A protein surface that mixes carboxylates with exposed nonpolar patches poses a chemical problem: a binder has to cover the greasy parts without stranding the charges between them. The site here, a mostly helical face of an Imm30 family immunity protein from Nostoc sp., is such a surface, and the binder is a nanobody. Nothing has been tested at the bench, so all structures and effects on binding are computed.

Target: MNQNNLLAILRQNRLMQTQQQVTDFENALAEIANNPEQQNLSAYHLILDGQCQQPEVMFSLIDFLESFDIEEQIAAFIKVVPQLMINAPEWTKIIHDRILNDDSAFM

Starting nanobody: DVQLVESGGGLVQPGGSLRLSCAASGDISSGNSMGWYRQAPGKQRELVATITRTGIKFYADSVKGRFTISRDNAKNTVYLQMNSLRPEDTAVYYCNADINIERYDEYRYWGQGTLVTVSS

Modelled complex:
Amino acid sequence: MNQNNLLAILRQNRLMQTQQQVTDFENALAEIANNPEQQNLSAYHLILDGQCQQPEVMFSLIDFLESFDIEEQIAAFIKVVPQLMINAPEWTKIIHDRILNDDSAFM
Amino acid sequence: DVQLVESGGGLVQPGGSLRLSCAASGDISSGNSMGWYRQAPGKQRELVATITRTGIKFYADSVKGRFTISRDNAKNTVYLQMNSLRPEDTAVYYCNADINIERYDEYRYWGQGTLVTVSS
């Protein structure tokens, strides 16, 4: 299944108001994770939505975003911060804080 | 309070295999994800693999097809099966548990690390 179709499935189901939406979201995310495309990394960020009813499931998307090289993650994140602050301000803060705390403090 | 203890590191020839284990003490059954990071000397720590609570797995591009993450929730243990090892995989490998739905920074736990050396 191509990436545009998988992204559309994520976007259509990201509110997770039903179990079917959760299932469809998780299946699309797992499929994206099998063949991630770096050029879509900003678009993957834009799936985050502060109105999501299942934040634990949405956190799987954070895990996916963090699976890319940190420099790639940061570059893609910065490009879409203005939109993310509108759609998902709390998720944006979580990503920002996790990027800042990822580096050296534990070494 | 959670402690993570890695084991299974060692010296191995290129093309060889190792299996890392990370046993947790404490209750991590409510955790979001567990994972493995690695850090080679002079380099930034990088993600290797993550497994979510529901079993979705994410891998760094450099290890896809060679490494497999798995989780045994009954034993509070995460594993990393490393196959087709290369000298570039030489690093200290750290286990991570991320229990942060409520307070993400407060619940991010790390092990002490286990050294993997891939050298002929």
């Amino acid at each position: 299944m191509n990436q545009n179709n998988l992204l559309a499935i994520l976007r259509q189901n990201r509110l997770m108001q039903t179990q079917q939406q959760v299932t469809d979201f998780e299946n699309a995310l797992a499929e994206i994770a099998n063949n991630p495309e770096q050029q879509n990394l900003s678009a993957y960020h834009l799936i985050l939505d502060g109105q999501c009813q299942q934040p634990e499931v949405m956190f799987s998307l954070i895990d996916f975003l963090e699976s890319f090289d940190i420099e790639e993650q940061i570059a893609a994140f910065i490009k879409v911060v203005p939109q993310l602050m509108i759609n998902a301000p709390e998720w944006t803060k979580i990503i920002h804080d996790r990027i800042l705390n990822d580096d050296s403090a534990f070494m | 309070d959670v402690q993570l203890v890695e084991s299974g590191g060692g010296l191995v020839q290129p093309g060889g295999s190792l299996r890392l284990s990370c046993a947790a003490s404490g209750d991590i059954s409510s955790g979001n994800s567990m994972g493995w990071y690695r850090q080679a000397p002079g380099k930034q720590r990088e993600l290797v693999a993550t497994i979510t609570r529901t079993g979705i797995k994410f891998y760094a591009d450099s290890v896809k097809g060679r490494f497999t993450i798995s989780r045994d929730n009954a034993k509070n243990t995460v594993y990393l099966q490393m196959n087709s090892l290369r000298p570039e995989d030489t690093a200290v490998y750290y286990c991570n548990a991320d229990i942060n739905i409520e307070r993400y920074d407060e619940y991010r736990y790390w092990g002490q690390g286990t050294l993997v050396t891939v050298s002929s």

Numbering runs sequentially along each chain, without an antibody scheme. Each round edits the reference, the best design so far, which is initially the starting nanobody.

Round 1 makes I56->V in CDR2, and the result is expected to be a much weaker binder. The isoleucine rests against target E26 and A30, whereas the valine variant has no reliable pose. Valine is just one carbon shorter, which suggests that this contact depends on reach.

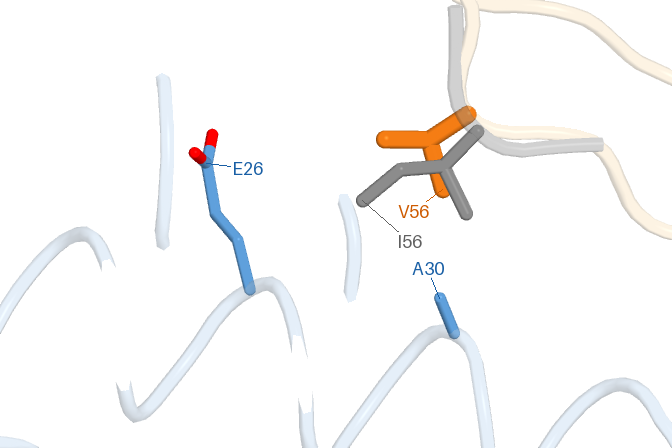
I56->V near target E26 and A30, overlaid on the reference pose, with the old side chain gray, the new one orange and target residues blue. The close-ups each come from a single predicted structure, whose polar contacts are dashed; some don't hold up in repeat predictions, and the text doesn't count them.

In round 2, S33->R/T54->S/F58->L is predicted to be very harmful. In the reference, binder S33 (CDR1) hydrogen-bonds to target D63, binder T54 (CDR2) does the same with target E26, and binder F58 (CDR2) lies against target A33, D63, F64 and S67. The variant cannot be placed with confidence, and the blame cannot be divided among its edits.

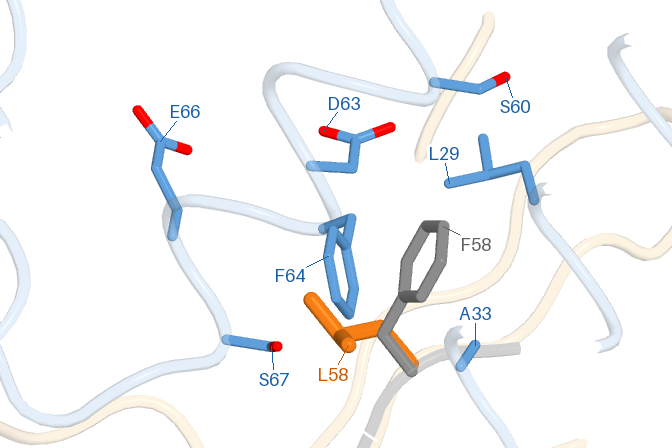
F58->L overlaid on the reference pose, near target A33, D63, F64 and S67.

Round 3, G31->D/I56->V/R108->S, is also expected to give a far weaker binder. The CDR1 glycine has no stable contact, while the CDR3 arginine forms a salt bridge with target D102 but sits near the like-charged target R98. No trustworthy pose emerges. The valine did as much alone, so we learn little about its companions.

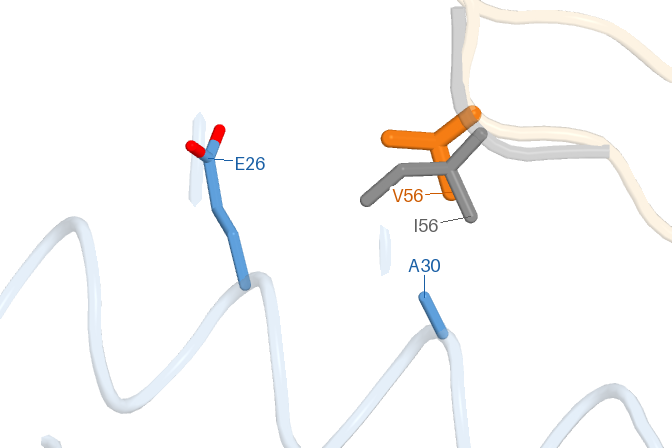
I56->V overlaid on the reference pose, beside target E26 and A30.

F58->W, in round 4, is predicted to do great harm. The phenyl ring's contacts around target A33 and F64 give way to an uncertain pose. Tryptophan keeps the aromatic character, but its larger ring may not fit between these helices.

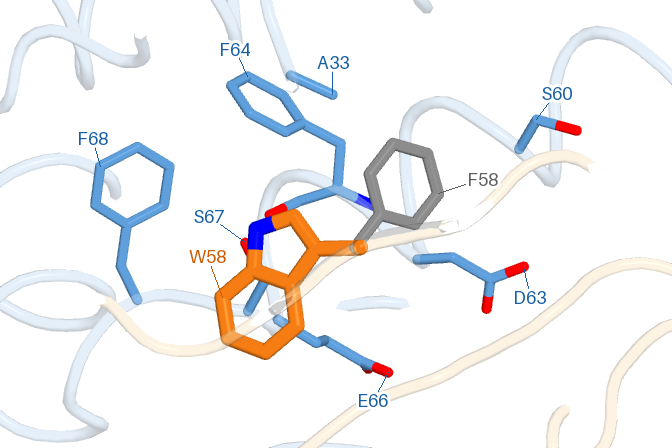
F58->W overlaid on the reference pose, among target A33, D63, F64 and S67.

Round 5 tries N32->M in CDR1, which is predicted to be harmless but no real gain. The asparagine leans on target F59, and the methionine finds no steady partner. Meanwhile, binder Y104 trades target D97 for E90 and W91, and binder R108 settles against target R98, perhaps offsetting the loss. The reference stays.

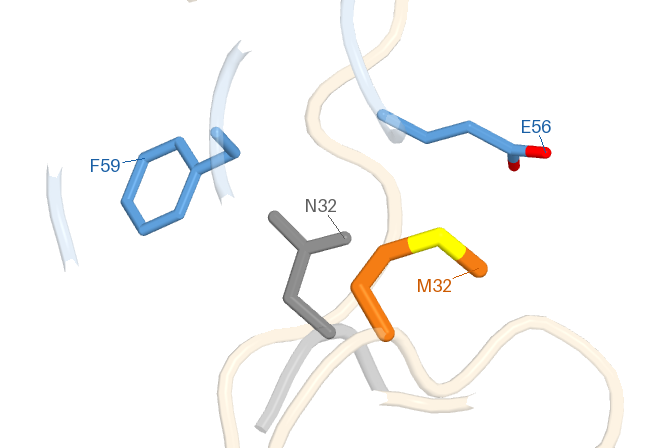
N32->M beside target E56 and F59.

With R103->P in CDR3, round 6 yields what is expected to be a stronger binder. The arginine has no lasting contact and the proline only grazes target P55, but the neighboring binder Y104 moves from target D97 to P55, E90 and W91. Proline restricts the backbone and may hold the loop in a shape that presents this tyrosine well. Although binder R53 loses target E56 and binder R108 loses its salt bridge to target D102, this design becomes the reference.

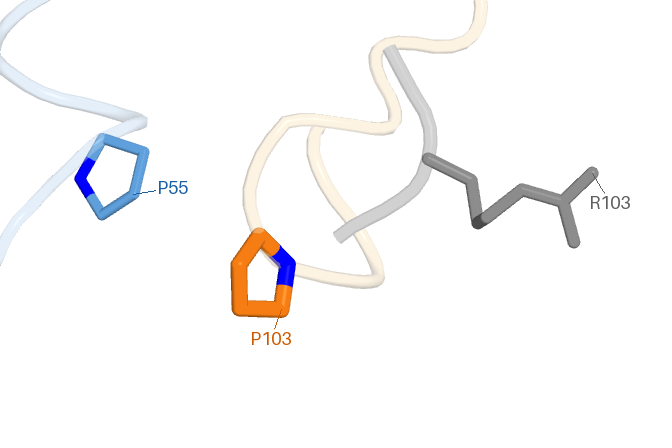
R103->P near target P55, with the old binder overlaid on the new pose.

Round 7 combines R53->K/Y104->L/R108->Q and is predicted to be severely harmful. Binder R53, in CDR2, only brushes the target, and binder R108 lies against target R98. Binder Y104 does more, hydrogen-bonding to the backbone of target G50 and nestling against P55, E90, W91 and I94. Leucine cannot make that bond, so it is a plausible reason why no dependable pose remains, though the edit is not isolated.

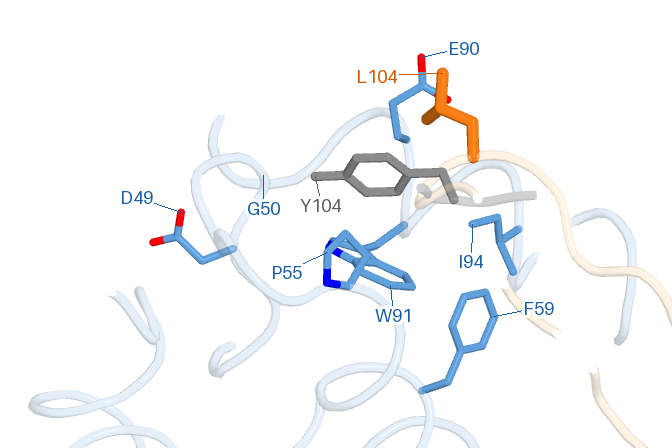
Y104->L overlaid on the reference pose, near target G50, P55, E90, W91 and I94.

A much weaker binder is expected from F58->S in round 8. The ring now covers target L29, A33, S60, D63 and F64, and with serine the pose becomes unreliable. A small polar group would leave this patch bare. Taken with the tryptophan result, this suggests a need for a nonpolar side chain of closely matched size.

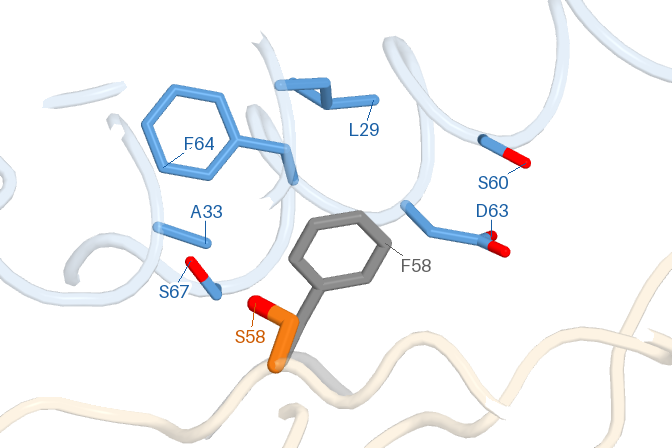
F58->S overlaid on the reference pose, near target L29, A33, D63 and F64.

Round 9 brings D98->N in CDR3, an edit predicted to be helpful. The aspartate sits close to target D63, negative against negative, and its initial salt bridge to target R98 is already gone. The similarly shaped asparagine is neutral and makes no steady contact, while binder T50 now meets target D63. Relief of repulsion is the likely benefit, and the edit is carried forward.

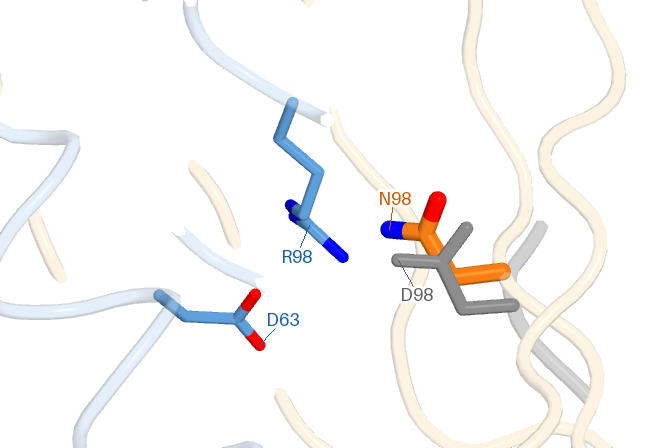
D98->N with target D63 and R98.

Y104->E, the edit of round 10, is predicted to be highly harmful. The tyrosine lies against target P55, E90, W91 and I94, while the glutamate variant has no credible pose. The edit removes a broad ring from a largely nonpolar patch and would bring negative charge near target E90. Either could contribute.

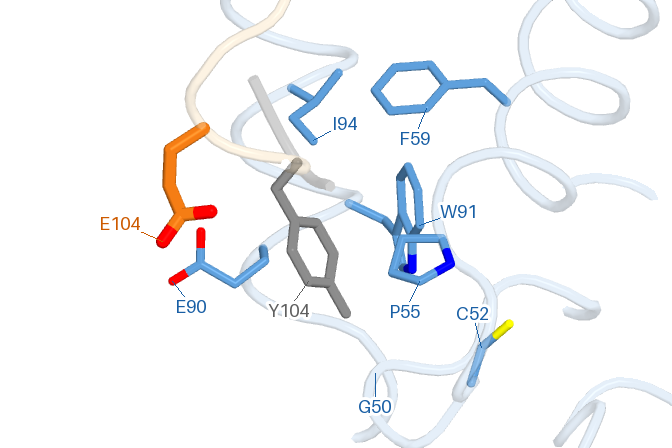
Y104->E overlaid on the reference pose, near target P55, E90, W91 and I94.

Round 11 introduces T52->Q/N100->P/R108->G, and the design is expected to be a far weaker binder. In CDR2, the glutamine hydrogen-bonds to target S60 and D63, which the threonine hardly touches. In CDR3, however, the proline gives up the asparagine's contacts with target E56 and F59, and the glycine leaves target R98. Binder N98 picks up target F59, but binder T54 loses its bond to target E26, and binder Y104 slips off target P55 and W91. The new hydrogen bonds apparently cannot pay for these scattered losses.

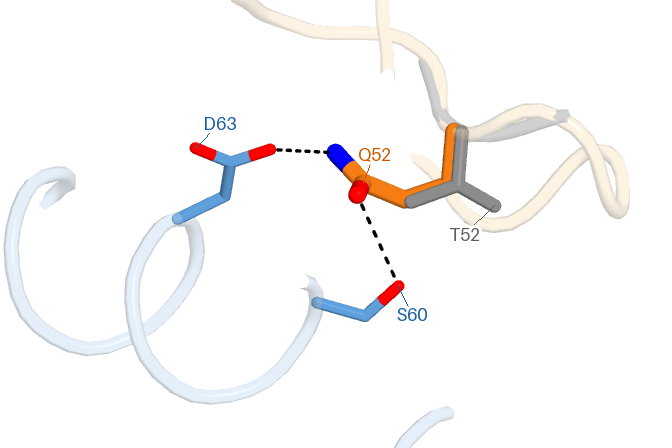
T52->Q beside target S60 and D63.

In round 12, T54->S is predicted to be helpful. Serine keeps the hydrogen bond to target E26 and drops the threonine's additional packing there. The contacts do not explain the gain, although they suggest that the hydroxyl is the part that matters. The edit joins the reference, and its success alone points to the other edits as the likelier trouble in round 2.

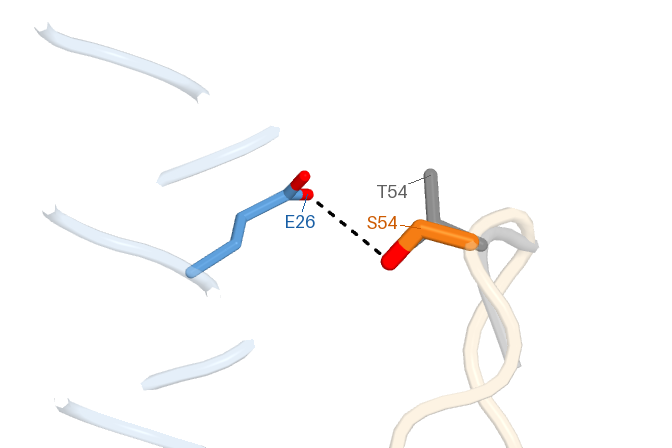
T54->S beside target E26.

Next door, R53->P in round 13 is expected to make a much weaker binder. The arginine has no steady contact by now, so lost contacts cannot explain why the pose becomes uncertain. Proline may distort the CDR2 backbone that positions binder S54, I56 and F58.

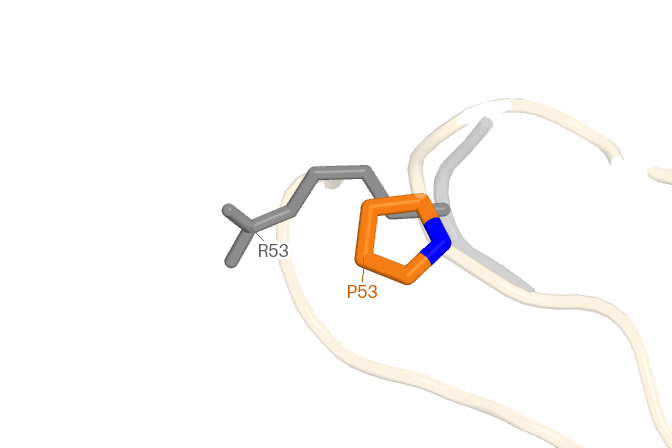
R53->P, with no target residue close enough to be drawn.

Round 14 applies F58->W/N100->H/Y104->R, a combination predicted to be very harmful. It alters the binder's contacts with target A33 and F64, with E56 and F59, and with W91 and I94, respectively, and leaves no convincing pose. The tryptophan was damaging alone, so the histidine and arginine cannot be judged separately.

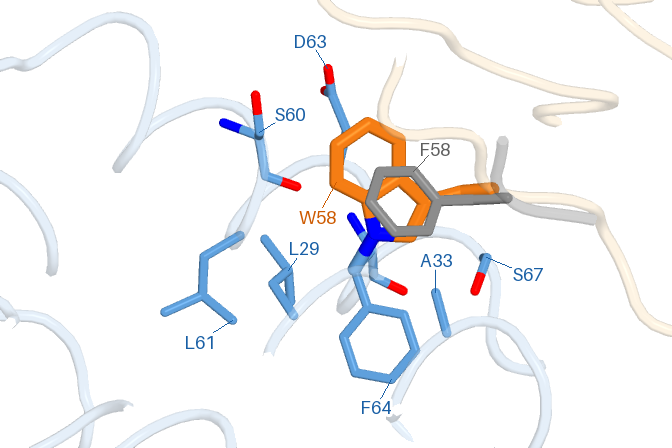
F58->W among target L29, A33, D63 and F64.

For I56->W, in round 15, the expectation is a far weaker binder. The isoleucine's fit against target E26 and A30 is again replaced by an unreliable pose. Since both a smaller and a larger hydrophobic residue fare badly, shape seems to matter more here than greasiness alone.

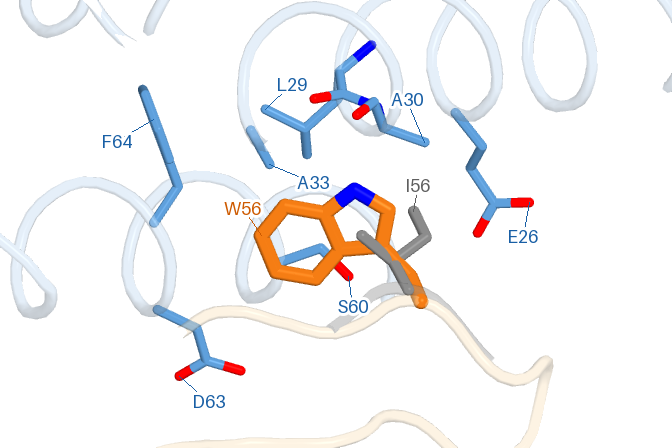
I56->W overlaid on the reference pose, near target E26, L29 and A30.

Round 16 makes I28->T/I99->V/N100->L and is expected to give a stronger binder. Binder positions 28 (CDR1) and 99 (CDR3) have no steady contact before or after. The leucine keeps the asparagine's partners, target E56 and F59, and may suit that phenyl ring better than an amide does, though no edit can be credited alone. Binder T50, F58 and Y104 lose touch with target D63, S60 and P55, respectively. All three edits enter the reference.

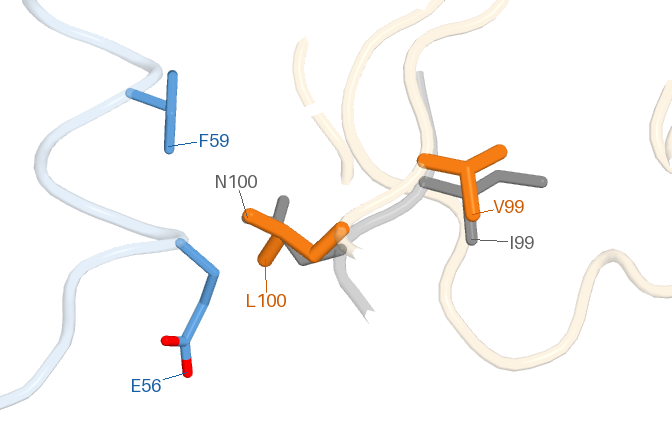
N100->L and I99->V, with target E56 and F59.

E106->Q in CDR3, tried in round 17, is predicted to be harmful. The glutamate lies on target F59 and forms a salt bridge with target R98, despite being near target D63. Glutamine keeps the packing and removes the repulsion, and binder T50 regains target D63, but the salt bridge becomes a neutral hydrogen bond. Unlike the aspartate removed in round 9, this charge has a partner that seems worth the cost.

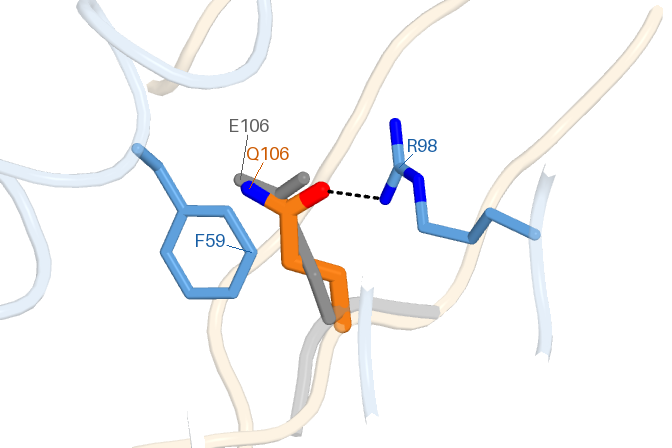
E106->Q beside target F59 and R98.

Round 18 tests Y59->D in CDR2, predicted to be harmless and to leave binding about the same. Both residues only skim target S67, and binder F58 recovers its contact with target S60. The position seems too peripheral for this change to matter, and the reference is kept.

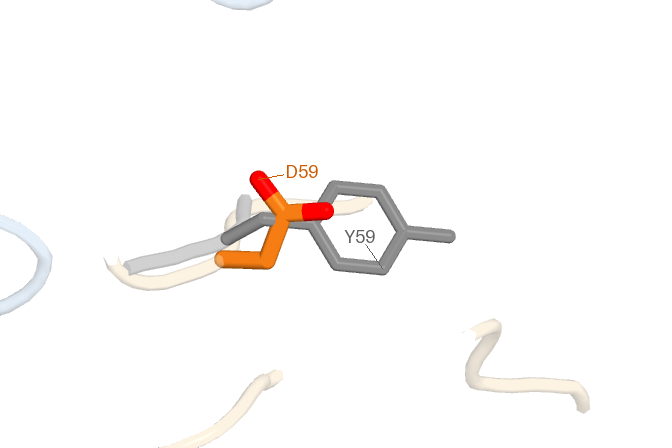
Y59->D, with no target residue near enough to be shown.

The best design is the one from round 16, carrying I28->T/T54->S/D98->N/I99->V/N100->L/R103->P. It has a confidently modelled interface and is expected to be a much stronger binder than the start.

Final nanobody: DVQLVESGGGLVQPGGSLRLSCAASGDTSSGNSMGWYRQAPGKQRELVATITRSGIKFYADSVKGRFTISRDNAKNTVYLQMNSLRPEDTAVYYCNANVLIEPYDEYRYWGQGTLVTVSS

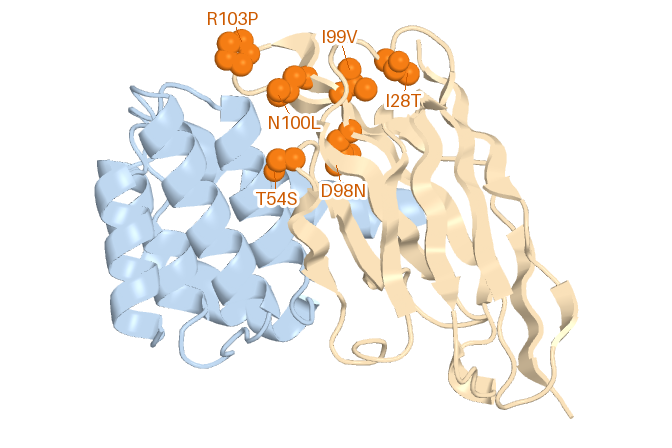
The whole final complex, with the target pale blue, the binder pale orange and side chains that differ from the start as orange spheres.

For this target, the predictions favor closely fitted side chains at three binder positions: isoleucine at 56 against target E26, L29 and A30; phenylalanine at 58 against target L29, A33, D63 and F64; and tyrosine at 104, lying on target E90, W91 and I94 and bonding to the G50 backbone. Around them, the favored design has serines at binder 33 and 54 to hydrogen-bond with target D63 and E26, leucine at 100 against target F59, and proline at 103, which probably shapes CDR3.

Near target D63, the predictions prefer a neutral residue at binder 98, but keep glutamate at binder 106, where it pairs with target R98. They argue against shrinking or enlarging binder 56 and 58, an acid at 104, proline at 53, and gaining hydrogen bonds at the expense of established contacts.